Interviewer: How can a nanobody grip a surface that mixes charged side chains, which favor water, with hydrophobic patches and exposed backbone? That is the problem posed by this site on dephospho-CoA kinase from Crocinitomicaceae.

The target is: MLKIGLTGGIGSGKSIIGKVLTIMGYPVFNSDDNAKLLMTESNDVKNEIKNVFGEEAYIDNQLNRSFLANKIFKNSAYKEQLNAIVHPAVRKAFHKWSKEQDASIIFNEAAILFETGRYTDFDYTILVTAPEEVRINRVIIRDGSNVQAVKDRINNQWPDEKKADLASYIITNDDSSLVTQQIEVILAEVKRADNQRKHN

The starting nanobody is: QVQLQESGGGLVQPGGSLRLSCAASGSLFLYNQMGWYRQAPGKQREQVATIKGLAFIKYADSVKGRFTISRDNAKNTVYLQMNSLKPEDTAVYYCNAKKRPFGGGNGDSWGQGTQVTVSS

Folding the sequences together gives this model.
């Protein structure tokens, strides 16, 4: 079983690539959605969050997002502590989910892959890119944000050039490139490279 | 095994222009970086221009503002537009592809080269 990391910065259209892979019949684990699910539904994760942030982290068994955001804003060390709880739980959930899949290739879709060093957990990685102007426009249309707010969010992530140095493959998701052709070519190469690796 | 085939070299006067092409035997989407390098007689091969993805471009200081790298993914071709050519640009120009830098350690793929001669 090959494990492929799928990532891209804000406004890159990573989720579109994940949807195409799903339509093509590949299992796709969404790490961002599972992180949210675990914080809401996992007793182990909830208890660890409460131990760090206090019982106020939850109201009526629901995540108190504003409380956590305020704590993290006041002290950035809380962001690292939250990630130290959530990231291992997502990793464990992915491993469990991966054992349930009857597929030769599976994907893990995550917004932050290279920044956390988690790219080393995968056999291959795919970086979804788009020109910054395209990304900004997509986020403005989607979220109703202003240009500067979107630029600030982009600047809080690694630049795509830095990620491109580590990625196995790069997909360009601009308004003029066919993403399905790029996916098909990459997957054919991954299958060929995996067959050669098995015979060595 | 990827094959790269350069074309478009030749003899040109100083101040002239040439457009080099590099046709790849496979999809350019398989390569994290495409690039142009050159080697003058008795000198080491040097980087001229590289492109990662569609937009992450670097130029050697000696060619900035005169040379433009681009790619056409539909034609699996990388270009080097060379303007305001100087005698110092005389070299064999090589196309280079880096297939993937992580997860297996692949070597570079090189074309056979195309001669560019800038002479009055």
């Amino acid at each position: 079983m090959l494990k492929i990391g799928l990532t891209g910065g804000i406004g890159s259209g990573k989720s579109i690539i994940g949807k195409v892979l799903t339509i093509m019949g590949y299992p796709v684990f969404n790490s961002d959605d599972n992180a949210k699910l675990l914080m809401t539904e996992s007793n182990d994760v909830k208890n660890e969050i409460k131990n760090v942030f206090g019982e106020e982290a939850y109201i009526d068994n629901q995540l108190n997002r504003s409380f956590l955001a305020n704590k993290i804003f006041k002290n950035s060390a809380y962001k690292e502590q939250l990630n130290a709880i959530v990231h291992p739980a997502v990793r464990k959930a992915f491993h469990k989910w991966s054992k349930e899949q009857d597929a030769s290739i599976i994907f893990n879709e995550a917004a932050i892959l290279f920044e956390t060093g988690r790219y080393t957990d995968f056999d291959y990685t795919i970086l979804v890119t788009a020109p910054e102007e395209v990304r900004i426009n997509r986020v403005i249309i989607r979220d109703g944000s202003n240009v500067q707010a979107v630029k600030d969010r982009i600047n809080n992530q690694w630049p795509d050039e830095k990620k491109a140095d580590l990625a196995s493959y790069i997909i360009t998701n601009d308004d003029s490139s066919l993403v399905t052709q790029q996916i098909e070519v990459i997957l054919a190469e991954v299958k060929r490279a995996d067959n050669q690796r098995k015979h060595n | 095994q990827v094959q790269l085939q350069e074309s478009g070299g030749g003899l040109v006067q100083p101040g002239g222009s040439l457009r080099l092409s590099c046709a790849a035997s496979g999809s350019l989407f398989l390569y994290n970086q495409m690039g142009w390098y050159r080697q003058a007689p008795g000198k080491q091969r040097e980087q001229v221009a590289t492109i990662k993805g569609l937009a992450f471009i670097k130029y050697a200081d000696s060619v900035k503002g005169r040379f433009t790298i681009s790619r056409d993914n539909a034609k699996n071709t990388v270009y080097l537009q060379m303007n305001s050519l100087k005698p110092e640009d005389t070299a064999v120009y090589y196309c280079n592809a880096k297939k993937r830098p992580f997860g297996g350690g692949n070597g570079d793929s090189w074309g056979q080269g195309t001669q560019v001669t800038v002479s009055s």

Designer: Any effect on binding we discuss, like every structure, is predicted by computation rather than measured. Each step swaps binder residues in the incumbent, the best design so far, and is judged against it. Numbering runs sequentially along each chain.

Interviewer: What does F56Y do in CDR2?

Designer: The starting design has no reliable pose, so F56 has no assignable partners. Adding the hydroxyl is a predicted loss. The pose stays uncertain, leaving no contacts to explain why.

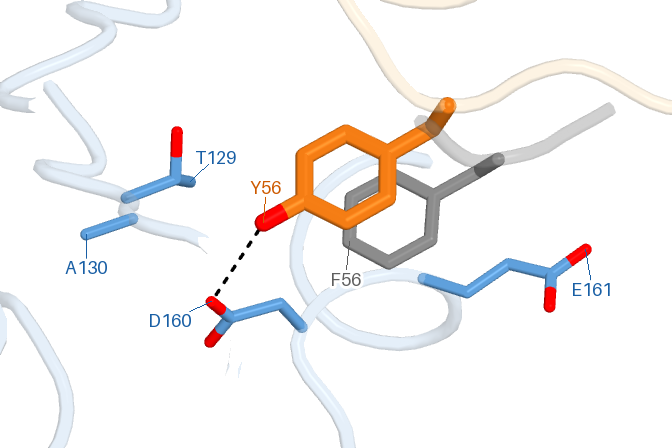
Binder swap F56Y near target T129, D160 and E161, with the old side chain gray, the new orange and target residues blue. Throughout, dashed lines are the polar contacts of just the one model drawn; a bond that most other predictions lack is treated as absent in the text.

Interviewer: And F102R, in CDR3?

Designer: F102 likewise has no defined contacts. This swap brings a large predicted gain and is kept. A pose emerges with R102 against target L2, D123, Y124 and R197. Its salt bridge to D123 probably anchors the loop, despite the like charge of R197.

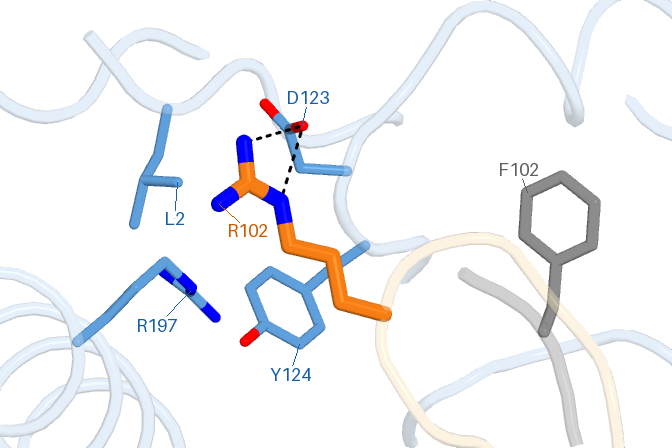
F102R near target L2, D123, Y124 and R197, with the old binder laid onto the new pose.

Interviewer: What about N32K with P101L?

Designer: N32, in CDR1, touches target I170 and hydrogen-bonds to the backbone of A164 and A167; P101 has no stable partner. The pair is predicted to be advantageous and joins the incumbent. K32 lies against target D165, bonding to its backbone, while L101 finds no lasting contact. Lysine may suit this acidic stretch, but neither swap is isolated.

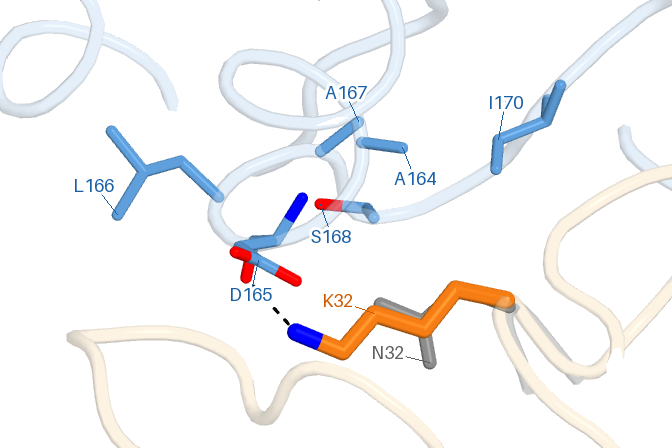
N32K near target A164, D165, A167 and I170.

Interviewer: How does L30Y fare?

Designer: L30 rests on target V185 and E189. Tyrosine causes a large predicted loss. The pose becomes unreliable, perhaps because the ring is too bulky there.

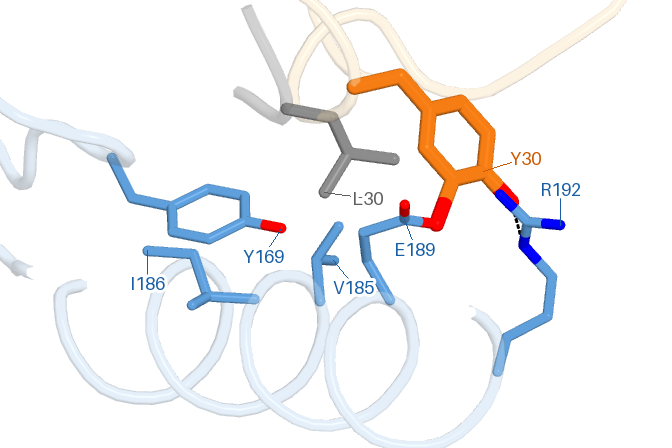
L30Y near target Y169, V185 and E189.

Interviewer: And F29I with R100P?

Designer: F29 touches target Q182, and R100 lies along L166, A167 and S168. The result is a predicted gain, so both carry forward. I29 adds target I186, and P100 sits on S168 and Y169. Elsewhere, binder F56, K99 and R102 gain packing while K32 loses some. A branched side chain may fit the helix better, or proline may steady the loop.

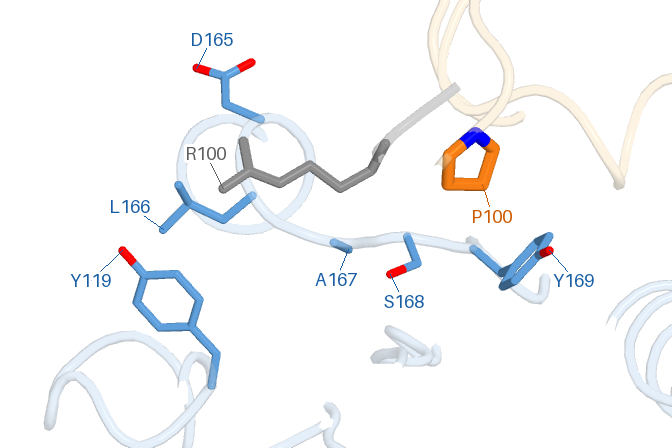
R100P near target L166, A167, S168 and Y169.

Interviewer: What comes of L30P with P100V?

Designer: L30 meets target V185 and E189; P100 meets S168 and Y169. Together the swaps are predicted to be damaging. P30 retains its partners, but V100 misses Y169, and binder G103 loses its backbone hydrogen bond to target D123, suggesting that CDR3 shifts.

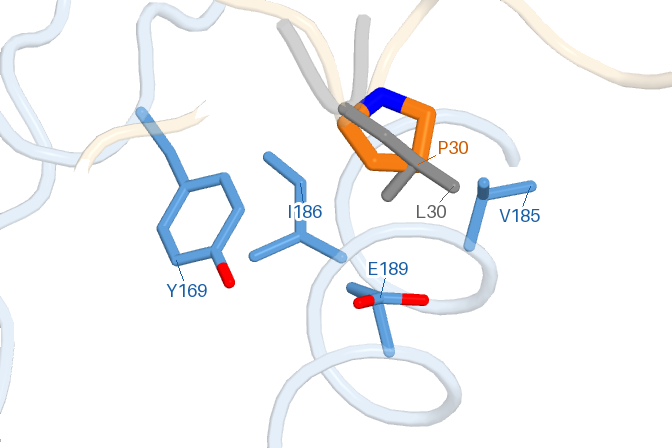
L30P near target Y169, V185 and E189.

Interviewer: S27I with L101F?

Designer: S27 only grazes target V185, as L101 does D123 and Y124. The predicted loss is large. No dependable pose remains, which such light contacts do not explain.

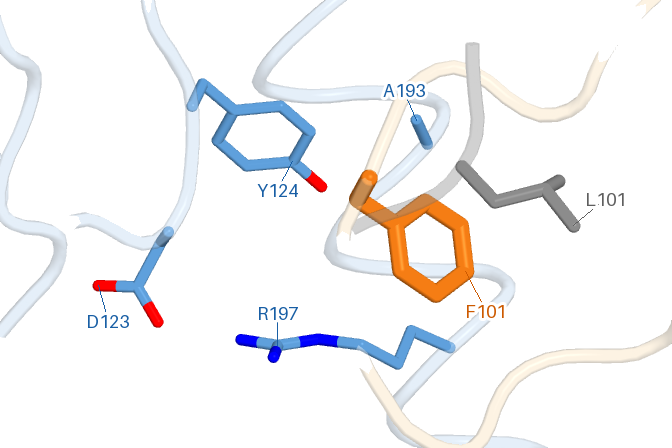
L101F near target D123, Y124 and R197.

Interviewer: Suppose K32W, K52R and G103S come together?

Designer: K32 bonds to the backbone of target D165, K52 salt-bridges D165 and touches A164, and G103 bonds to D123. This step is predicted to be severely damaging. S103 keeps its bond, but W32 merely brushes target E189, and R52 turns to I170 and the backbone of A164, A167 and S168. Giving up D165 may be the cost, along with reduced packing by binder I29 and L30.

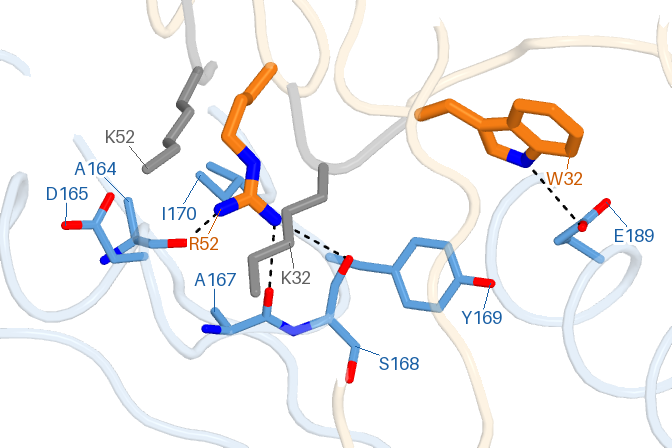
K52R and K32W near target A164, D165, I170 and E189.

Interviewer: What about I29L with P100V?

Designer: I29 contacts target Q182 and I186, and P100 contacts S168 and Y169. A predicted loss follows. L29 trades I186 for V185, and V100 again lacks Y169. That recurrence suggests proline fits better, though valine never appears alone.

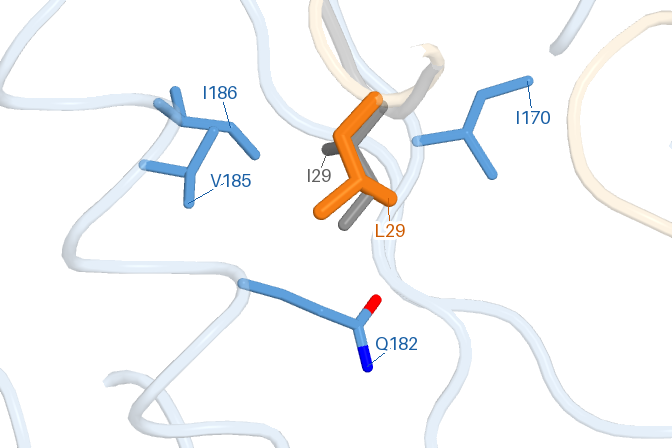
I29L near target Q182, V185 and I186.

Interviewer: And I29H, L30Q and P100Y?

Designer: I29 and L30 cover the target helix from Q182 to E189, with P100 on S168 and Y169. Here there is a large predicted loss. H29 moves to V185 and E189, Q30 keeps only E189, and Y100 lies along L166 to S168. Binder G103 also loses its bond. Polar replacements may cover the helix's hydrophobic face poorly.

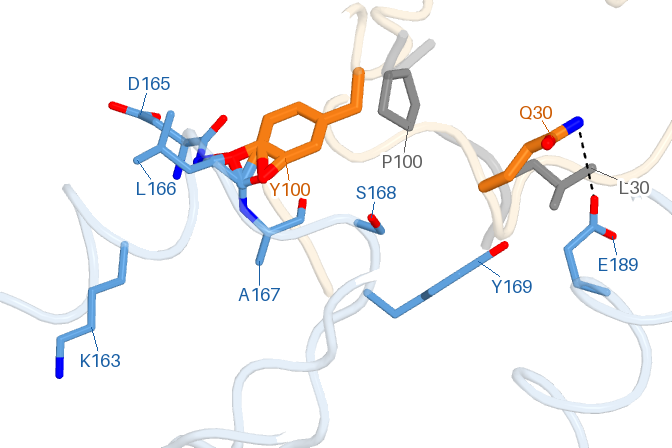
P100Y and L30Q near target L166, S168, Y169 and E189, with the old binder laid onto the new pose.

Interviewer: How do F56S and K99S compare?

Designer: F56 lies across target T129, D160, E161 and A164, while K99 salt-bridges E189 near R192. The pair is predicted to be very damaging. The binder has no clear placement, possibly because two small serines leave nothing to compensate for those contacts.

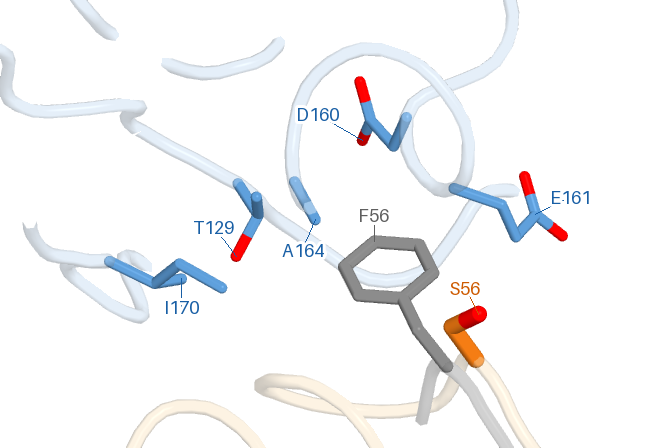
F56S near target T129, D160, E161 and A164.

Interviewer: What of I29E, L54V and L101I?

Designer: I29 sits on target Q182 and I186, L54 touches T172, and L101 skims D123 and Y124. The swaps are predicted to be tolerated, with no real change, so the incumbent stays. V54 and I101 preserve their contacts, while E29 touches the target only lightly. The contacts do not explain why that looser fit carries no net cost.

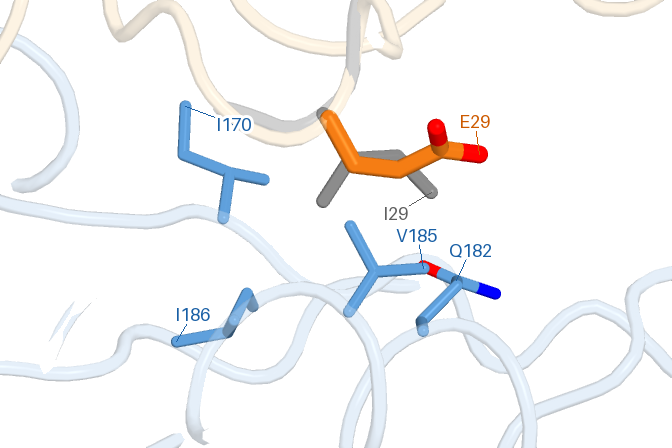
I29E near target Q182, V185 and I186.

Interviewer: G53L with R102K?

Designer: G53 just reaches target I170, and R102 salt-bridges both D123 and D194. The prediction is essentially unchanged, and neither swap is kept. K102 forfeits both bridges but stays on L2, D123 and Y124, while L53 settles against I170. Added packing may offset the lost charge pairing.

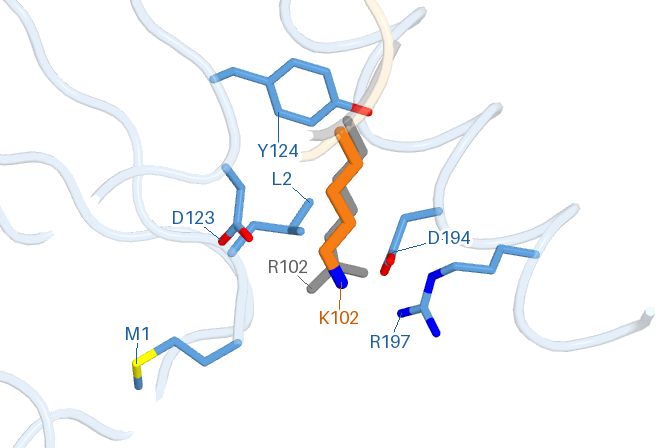
R102K near target L2, D123, Y124 and D194.

Interviewer: And G53L with L30A?

Designer: G53 again starts beside target I170, and L30 on V185 and E189. This combination gives a predicted loss. L53 meets I170 as before, but A30 falls short of V185, making the shortened side chain the likelier cause.

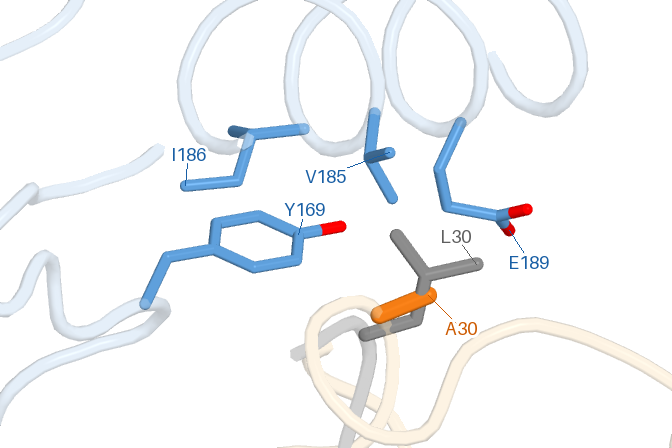
L30A near target Y169, V185 and E189.

Interviewer: What happens with P100M and G103Y?

Designer: P100 rests on target S168 and Y169, and G103 pairs backbone to backbone with D123. The step produces a large predicted loss. M100 exchanges Y169 for L166, and Y103 loses the bond, only grazing target R197. Replacing both proline and glycine plausibly disturbs the loop's shape.

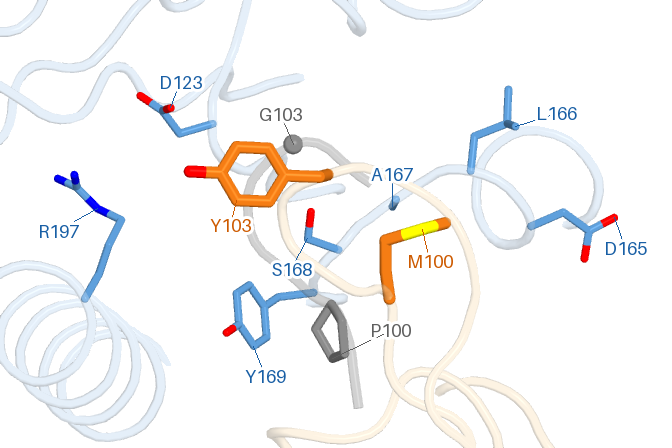
P100M and G103Y near target D123, S168, Y169 and R197.

Interviewer: How about L30K, F56L and G103A?

Designer: L30 covers target V185 and E189, F56 the patch around E161, and G103 bonds to D123. These swaps are predicted to be damaging. A103 keeps the bond, but L56 makes only faint contact, and K30 leaves V185 and sits near target R192. Repulsion and poorer packing could both contribute.

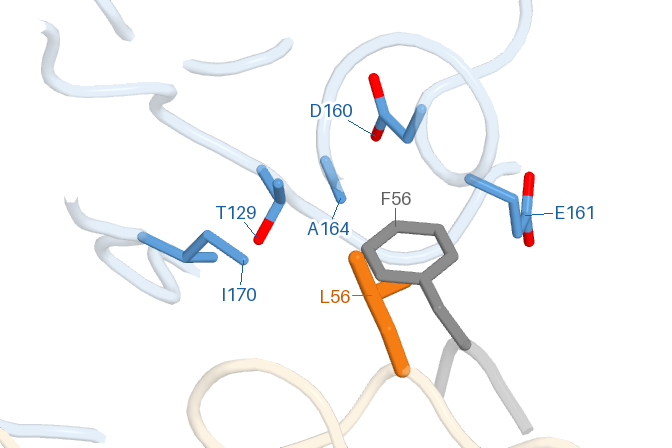
F56L near target T129, D160, E161 and A164.

Interviewer: And G53N, F56T and K99Q?

Designer: G53 grazes target I170, F56 covers the E161 patch, and K99 salt-bridges E189. The outcome is a predicted gain, and all three enter the incumbent. N53 packs against I170, although T56 has no lasting contact and Q99 scarcely reaches E189. Binder I29, L30 and L54 pick up target V185, Y169 and D160, respectively. That resettling, perhaps with less repulsion from target R192, may outweigh the lost contacts, but no single swap can take credit.

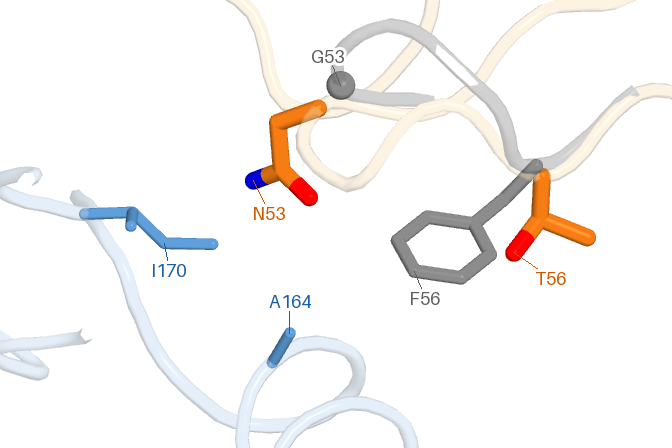
F56T and G53N near target A164 and I170, with the old binder laid onto the new pose.

Interviewer: Which design is best overall?

Designer: This last one, a large predicted gain over the start, with a confidently modelled interface. It carries F29I, N32K, G53N, F56T, K99Q, R100P, P101L and F102R.

Its sequence is: QVQLQESGGGLVQPGGSLRLSCAASGSLILYKQMGWYRQAPGKQREQVATIKNLATIKYADSVKGRFTISRDNAKNTVYLQMNSLKPEDTAVYYCNAKQPLRGGGNGDSWGQGTQVTVSS

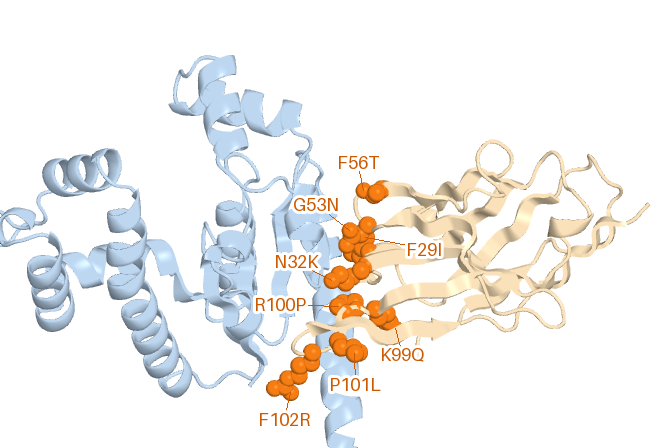
The final complex, with the target pale blue, the binder pale orange and side chains that differ from the start as orange spheres.

Interviewer: So what does this target want from a binder?

Designer: In CDR3, the predictions favor arginine at 102, reaching target D123 and D194, though lysine is tolerated alongside G53L. They also favor proline at 100 against target Y169, and glycine at 103 bonding to the D123 backbone.

In CDR1, they favor leucine at 30 on target V185. Isoleucine suits 29, though that position seems more forgiving. Binder lysines 32 and 52 engage target D165, while N53 and L54 cover target I170.

The changes to avoid are replacing binder L30 or P100, abandoning target D165, and putting bulk at 103, though most of that evidence comes from combined swaps. The ring at binder position 56 and the charge at 99 depend on context: serines at both give a large predicted loss, whereas threonine and glutamine are favored together with N53.